Substitutions in a minibinder against Holospora BolA

The starting design is an 83-residue, three-helix minibinder that lays its second and third helices against the transcriptional regulator BolA from Holospora. All structures and binding effects here are computed, and none has been tested experimentally.

Target sequence: MNFTTDSSVTNVVWVHQQLIQAFPGALVTVTDTRKDDQHLSVHIITALFKDVSLIQRHRQVYSALQGETGYRVHALSLCTQTPEEAS

Starting design: SEAERLRRRSEALRREVLELKEKYREKARREGGPVFREVMRFKKLGAGIIRRQRERGAPNEDALENYNNFLEVITEQLRRAAQ

Predicted starting complex, target first:
Amino acid sequence: MNFTTDSSVTNVVWVHQQLIQAFPGALVTVTDTRKDDQHLSVHIITALFKDVSLIQRHRQVYSALQGETGYRVHALSLCTQTPEEAS
Amino acid sequence: SEAERLRRRSEALRREVLELKEKYREKARREGGPVFREVMRFKKLGAGIIRRQRERGAPNEDALENYNNFLEVITEQLRRAAQ
């Protein structure tokens, strides 16, 4: 039994948990933009994105969500930055 | 309507992608095209998400929103590569 089937957590919480685990030390903010737990906006800031292309950053995020985008999470808007880009 | 705004945005983004690909294509012939491979893989990822949404009967607006999010990333990546 994996935590991905635990219906006791919201998708906001679940997404936050996956990303904190996948990107140690990252600052992760997950916003429920329509108050329906299905249309989420993610802002992730980490030095791990240094010298990583924009597309590769986004692919890493989608990979951390284990293919649940389009299933558990209906729409996902991403902003991926290094700390330098965020300042 | 919201769907109409999303469709208009999709059309604008697709046109920009085609223009940027054409500008980059001549450069890629001389240098090889790792950016094109990244874009193609990312499109494949996005198409998979959208296909799953349509198979589940999700609102068309959700698929359009995700599609536009992918296209915005692609346009920015291609703009950087075409400079």
């Amino acid at each position: 039994m994996n935590f991905t089937t635990d219906s006791s957590v919201t998708n906001v919480v679940w997404v936050h948990q996956q990303l904190i685990q996948a990107f140690p030390g990252a600052l992760v903010t997950v916003t429920d933009t329509r108050k329906d737990d299905q249309h989420l906006s993610v802002h992730i800031i980490t030095a791990l994105f240094k010298d990583v292309s924009l597309i590769q950053r986004h692919r890493q995020v989608y990979s951390a969500l284990q293919g649940e985008t389009g299933y558990r999470v209906h729409a996902l808007s991403l902003c991926t930055q290094t700390p330098e880009e965020a300042s | 309507s919201e769907a109409e705004r999303l469709r208009r945005r999709s059309e604008a983004l697709r046109r920009e992608v085609l223009e940027l690909k054409e500008k980059y294509r001549e450069k890629a012939r001389r240098e090889g095209g790792p950016v094109f491979r990244e874009v193609m893989r990312f499109k494949k990822l996005g198409a998979g998400i959208i296909r799953r949404q349509r198979e589940r009967g999700a609102p068309n607006e959700d698929a359009l929103e995700n599609y536009n999010n992918f296209l915005e990333v692609i346009t920015e990546q291609l703009r950087r590569a075409a400079q």

On binder helix 2, Glu38 hydrogen bonds to target Ser53 and Gln56, while the binder's Phe42, Leu45 and Ile49 gather around target Tyr62. On helix 3, Asn66 and Asn69 hydrogen bond to the target backbone around Leu76, and Glu65 forms a salt bridge with target Arg34. Each round modifies the parent, meaning the best design so far, and substitutions always refer to the binder.

1. If we introduce p.Val39Ile + p.Arg56Ile, we see tighter predicted binding. Both sit on helix 2. Residue 39 only grazes target Ile55 either way, and Ile56 lies against target Tyr71 as arginine did. Binder Leu45 also picks up target Arg59. A compact hydrophobic side chain may suit the tyrosine ring, but neither substitution is tested alone. This variant becomes the parent.

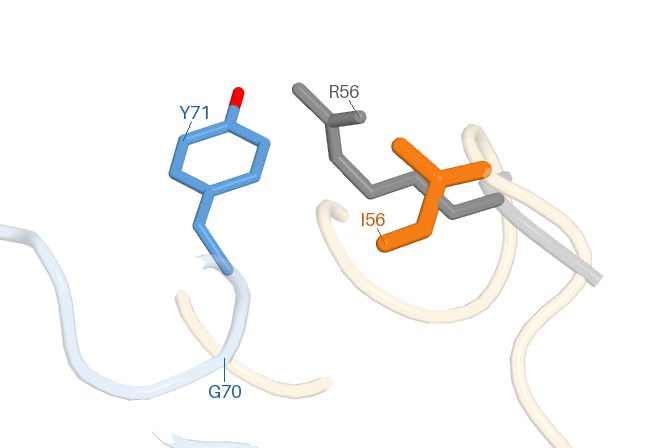
Binder p.Arg56Ile beside target Gly70 and Tyr71, with the old side chain gray, the new one orange and target residues blue. Here and below, any dashes link polar atoms that lie close in one sampled model; only those that persist from model to model count as bonds in the text.

2. The p.Arg41Glu + p.Phe70Ile + p.Val73Thr variant shows improved predicted binding. On helix 3, Thr73 keeps valine's packing with target Leu54, Ile55 and His58 and adds a hydrogen bond to that histidine, while the smaller Ile70 still reaches target Tyr62. On helix 2, Glu41 has less contact with target Arg59 than arginine had, but plausibly relieves repulsion between positive charges. Any of these could contribute, and all three carry forward.

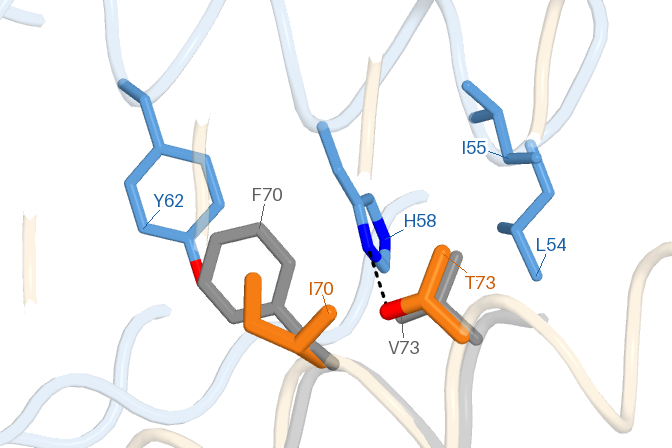
Binder p.Val73Thr + p.Phe70Ile with target Leu54, Ile55, His58 and Tyr62.

3. With p.Ile39Val + p.Ile56Arg + p.Thr75Ile, predicted binding comes out about equal to the parent's. Arg56 keeps target Tyr71 but loses target His74, and binder Glu55 loses its hydrogen bond to that tyrosine. Residue 39 remains marginal, and 75 on helix 3 has no stable contact. Undoing round 1 apparently costs little in this background. The parent stays.

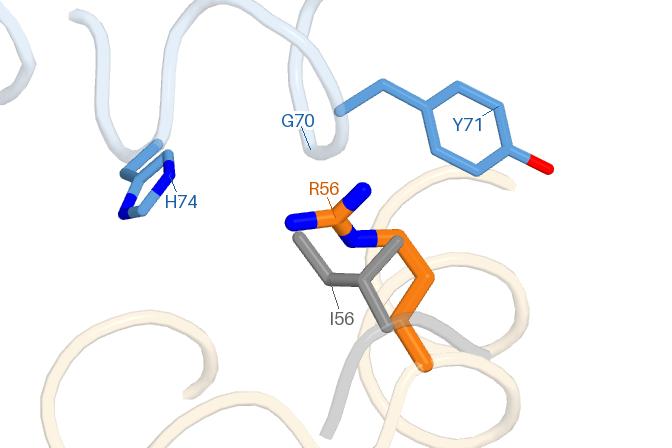
Binder p.Ile56Arg with target Gly70, Tyr71 and His74.

4. If we introduce p.Glu38Leu + p.Glu65Leu + p.Ile70Phe, we see much looser predicted binding. The variant cannot be placed reliably, so only the old contacts offer clues. Leucine can reproduce neither Glu38's hydrogen bonds to target Ser53 and Gln56 nor Glu65's salt bridge to target Arg34, and phenylalanine restores bulk beside target Tyr62. The blame cannot be divided from this round.

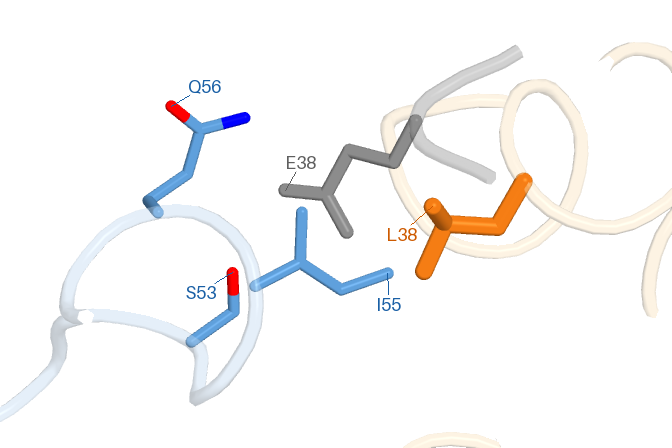
Binder p.Glu38Leu, overlaid on the parent's pose, with target Ser53, Ile55 and Gln56.

5. The p.Phe42Trp + p.Glu55Tyr + p.Asn66Trp variant shows sharply reduced predicted binding, with no trustworthy bound arrangement. In the parent, Phe42 fits among target Ile55, His58, Arg59 and Tyr62, Glu55 bonds to target Tyr71, and Asn66 bonds to the backbone of target His74 and Leu76. Tryptophan may be too large at either site, and it cannot duplicate an amide's paired donor and acceptor.

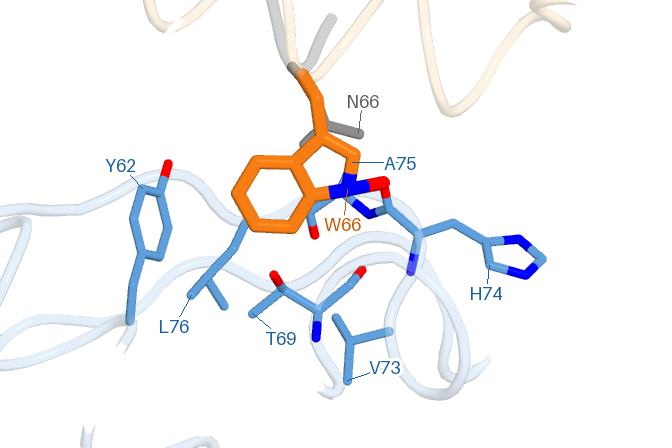
Binder p.Asn66Trp with target Tyr62, His74, Ala75 and Leu76.

6. With p.Ile49Leu + p.Gln53Lys + p.Asn69Ser, predicted binding comes out far weaker than the parent's. On helix 2, Leu49 retains target Tyr62 and Thr69, and Lys53 adds a bond to the backbone of target Val73. Ser69, however, gives up asparagine's bond to the target Leu76 backbone and its packing with target Ser77, probably for lack of reach. Binder Arg52 and Gln77 also lose bonds to the target backbone, so the damage may be distributed.

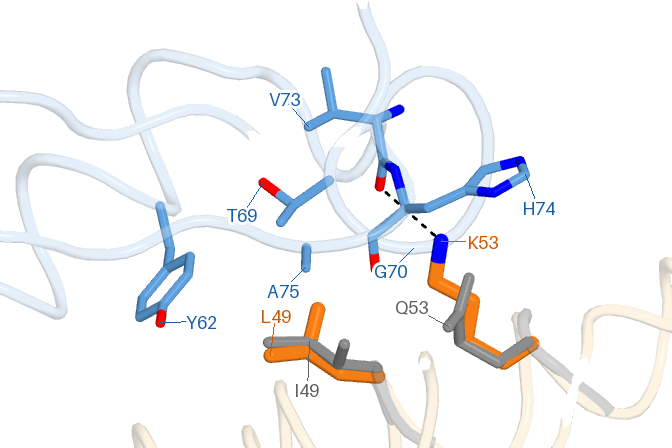
Binder p.Gln53Lys + p.Ile49Leu with target Tyr62, Thr69, Gly70, Val73 and His74.

7. If we introduce p.Gln77Glu + p.Arg79Lys, predicted binding holds steady. Near the end of helix 3, Glu77 keeps the bond to the backbone of target Leu54 and still rests against target Ile55, though it no longer hydrogen bonds there. Residue 79 makes no lasting contact in either form. Neither substitution is kept.

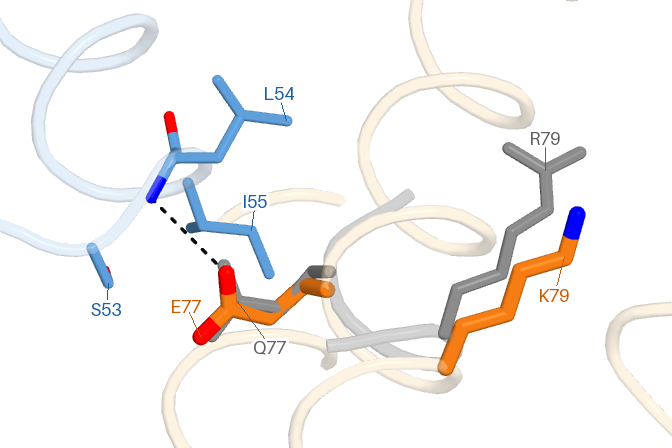
Binder p.Gln77Glu + p.Arg79Lys with target Ser53, Leu54 and Ile55.

8. The p.Arg7Leu + p.Gln53Leu + p.Ile70Phe variant shows greatly reduced predicted binding, and its placement is uncertain. Arg7 on helix 1 has no stable target contact to lose, whereas leucine at 53 removes the amide that can bond to the backbone of target His74. Phe70 recurs from round 4, suggesting that it fits this parent poorly, although the starting design accommodates it.

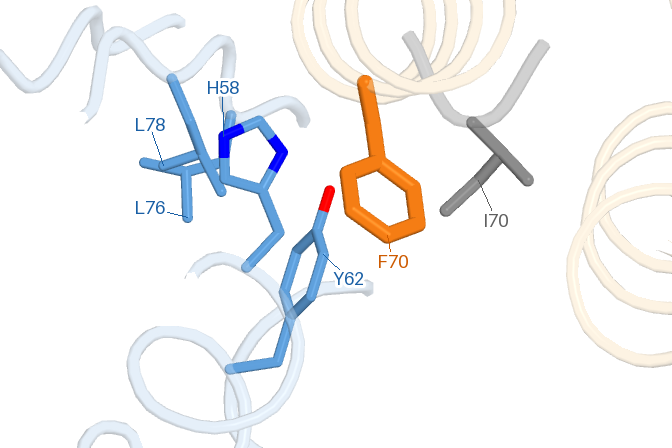
Binder p.Ile70Phe, overlaid on the parent's pose, with target His58, Tyr62, Leu76 and Leu78.

9. With p.Glu2His + p.Gln53Tyr + p.Ile70Trp, modelled binding comes out much weaker than the parent's. Residue 2 on helix 1 loses a faint contact with target Arg34. Tyr53 bonds to the backbone of target Val73 and His74, and Trp70 still meets target Tyr62, but binder Glu55 and Gln77 lose hydrogen bonds. Making room for the large rings may shift the interface.

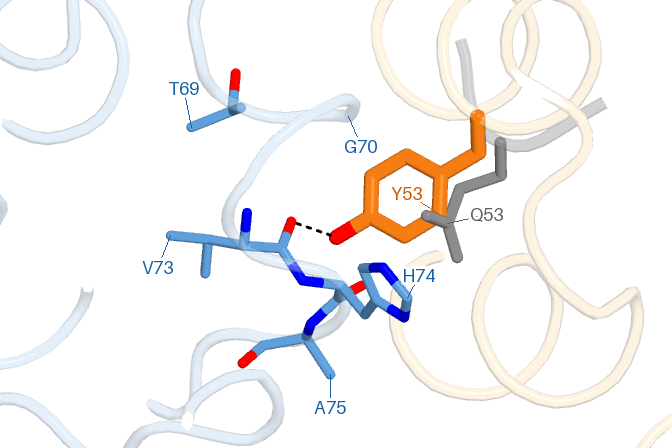
Binder p.Gln53Tyr with target Gly70, Val73 and His74.

10. If we introduce p.Glu2Trp + p.Ile49Ser, we see looser predicted binding. Trp2 makes fuller contact with target Arg34, while Ser49 trades isoleucine's packing against target Tyr62 and Thr69 for a bond to the latter's backbone. The likely reading is that a small polar group cannot repay the lost hydrophobic contact.

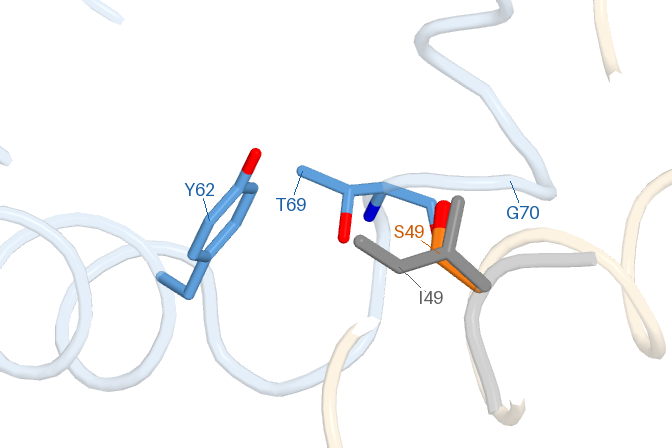
Binder p.Ile49Ser with target Tyr62, Thr69 and Gly70.

11. The p.Glu65Leu + p.Asn69Tyr + p.Ile70Val variant shows essentially unchanged predicted binding. Leu65 keeps target Ala75 but loses the salt bridge, Tyr69 replaces a backbone bond with packing along target Leu76 and Ser77, and Val70 falls short of target Tyr62. Either these helix 3 contacts are dispensable or tyrosine compensates. Leu65 now looks a less likely cause of round 4's result. The parent stays.

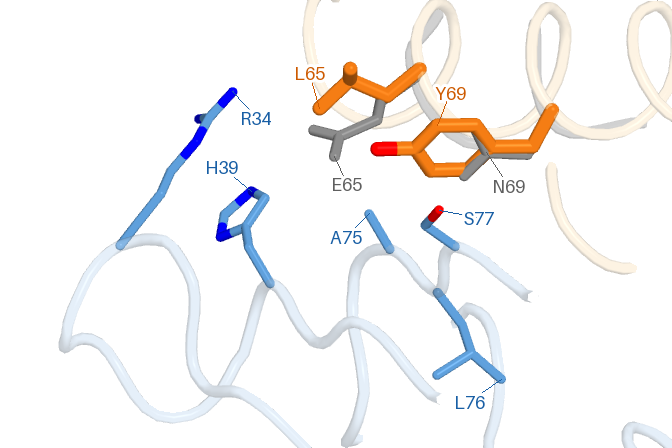
Binder p.Glu65Leu + p.Asn69Tyr with target Arg34, Ala75, Leu76 and Ser77.

12. With p.Gln53Leu + p.Glu61Asp, computed binding comes out level with the parent's. Leu53 loses the bond to the target His74 backbone but lies against target Gly70 and His74, with a main-chain bond to the glycine. Binder Asn66 loses its bond to target Leu76, and residue 61 on helix 3 stays out of steady contact. Packing may offset the missing bonds, but nothing is carried forward.

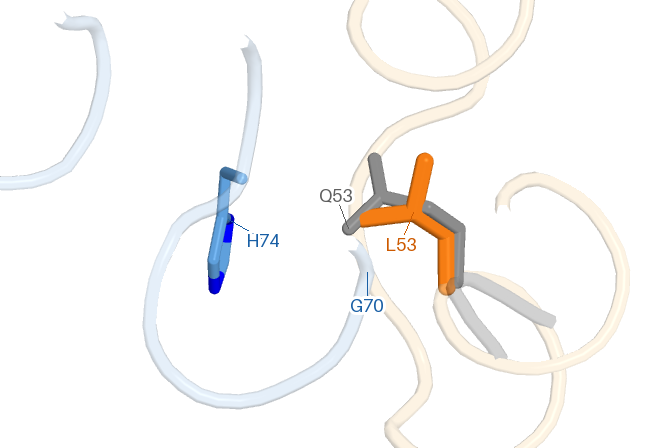
Binder p.Gln53Leu with target Gly70 and His74.

13. If we introduce p.Gln53Leu + p.Ile56Arg, we see steady predicted binding. Leu53 again covers target Gly70 and His74, while Arg56 holds only target Tyr71. Binder Glu55 and Asn66 lose their bonds to target Tyr71 and Leu76, respectively. The region facing this target loop seems fairly forgiving, and the parent is retained.

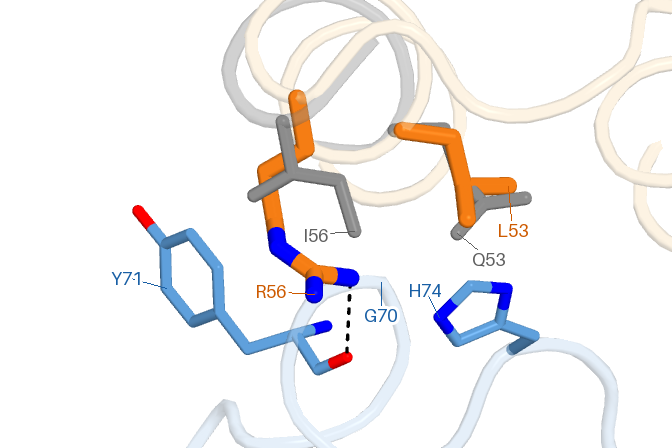
Binder p.Ile56Arg + p.Gln53Leu with target Gly70, Tyr71 and His74.

14. The p.Glu38Ile + p.Asn69Ile variant shows severely reduced predicted binding and no dependable pose. Isoleucine side chains cannot supply the parent's hydrogen bonds to target Ser53, Gln56 or Leu76. Since position 69 tolerates losing its bond in round 11, and round 4 also removes Glu38, suspicion falls on position 38, without proof.

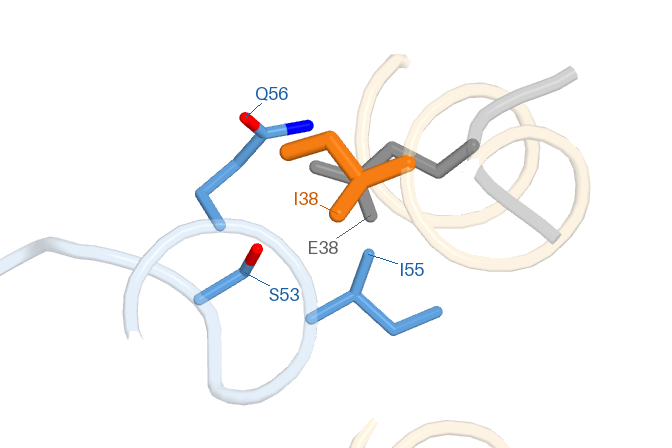
Binder p.Glu38Ile, overlaid on the parent's pose, with target Ser53, Ile55 and Gln56.

15. With p.Ile39Glu + p.Ile56Trp, predicted binding comes out far weaker than the parent's. Glu39 loses the light touch on target Ile55. Trp56 keeps target Tyr71 and His74 and adds a bond to the target Gly70 backbone, and binder Glu41 gains a salt bridge to target Arg59. Yet binder Phe42 leaves target Arg59 and Tyr62 for Leu54, and binder Glu38 loses its bond to target Gln56. Disturbing these central contacts probably outweighs the gains.

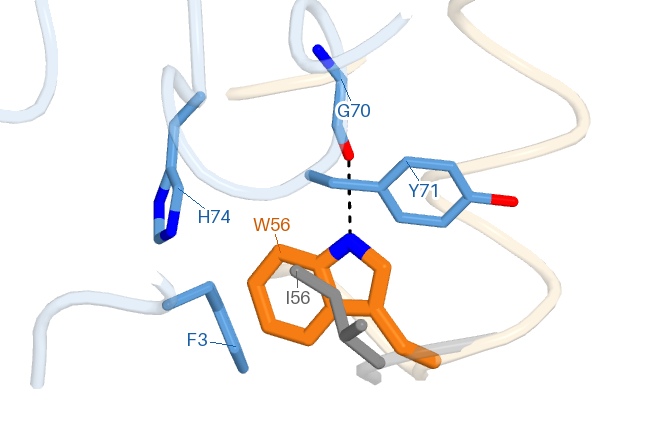
Binder p.Ile56Trp with target Phe3, Gly70, Tyr71 and His74.

16. If we introduce p.Leu6Gln + p.Gln53Leu + p.Thr75Ile, expected binding stays about the same. Leu53 repeats its round 12 trade, and Ile75 finds no stable partner. On helix 1, Gln6 now brushes target Arg34 and binder Glu2 settles against it, with no evident net benefit. The parent is unchanged.

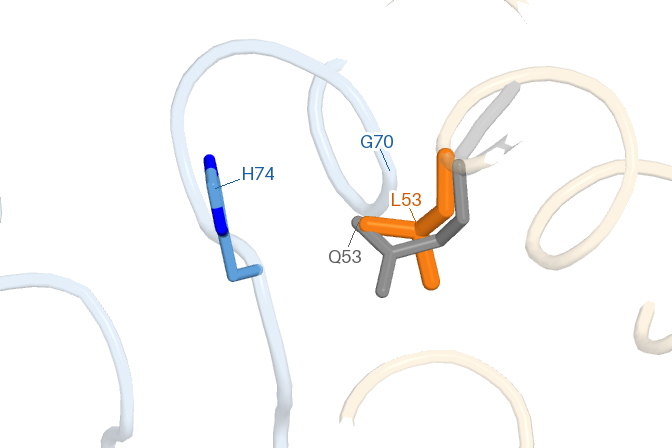
Binder p.Gln53Leu beside target Gly70 and His74.

17. The p.Glu2Asn + p.Glu55Met + p.Glu76Gln variant shows roughly unchanged predicted binding. Asn2 skims target Arg34 as glutamate did, and Gln76 on helix 3 preserves packing with target Leu54, which apparently needs no charge. Met55 loses the hydrogen bond to target Tyr71, and binder Arg52 and Ile56 shed some loop contacts, suggesting that these contribute little. None of the three is kept.

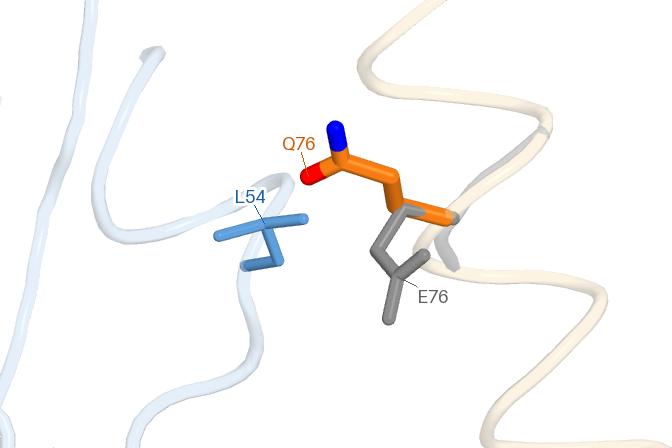
Binder p.Glu76Gln with target Leu54.

The best design is the round 2 variant, carrying p.Val39Ile + p.Arg41Glu + p.Arg56Ile + p.Phe70Ile + p.Val73Thr. It is predicted to bind far better than the start, with a confidently modelled interface.

Final design: SEAERLRRRSEALRREVLELKEKYREKARREGGPVFREIMEFKKLGAGIIRRQREIGAPNEDALENYNNILETITEQLRRAAQ

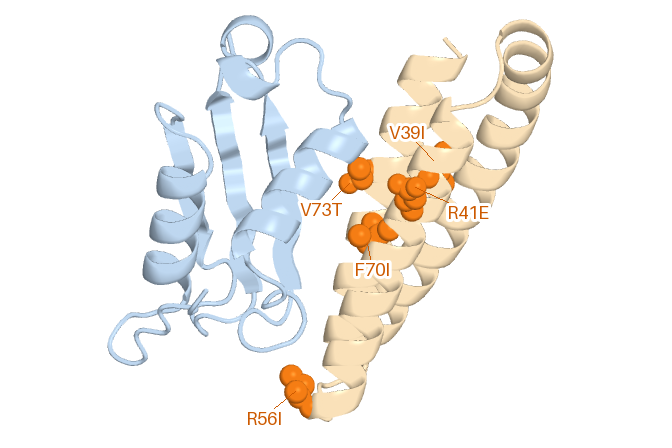
The final complex, with the target pale blue, the binder pale orange and side chains that differ from the start as orange spheres.

For this target, the predictions favor a hydrophobic strip of binder Phe42, Leu45 and Ile49 around target Tyr62, flanked by polar anchors: Glu38 facing target Ser53 and Gln56, and Asn66 facing the backbone of target His74 and Leu76. They also favor, as a set, a modest aliphatic residue at binder position 70, a threonine at 73 that can bond to target His58, and glutamate over arginine at 41 near target Arg59.

There is more freedom at binder positions 53 (glutamine or leucine), 56 (isoleucine or arginine) and 69 (asparagine or tyrosine), and some at 55, 65, 76 and 77. The predictions argue against hydrophobic replacements at 38, a small polar residue at 49, lysine or tyrosine at 53, and larger aromatic rings at 42, 56, 66 or 70. Each warning is inferred from combined substitutions, but together they suggest that new contacts are worth little if the central packing and its polar anchors are disturbed.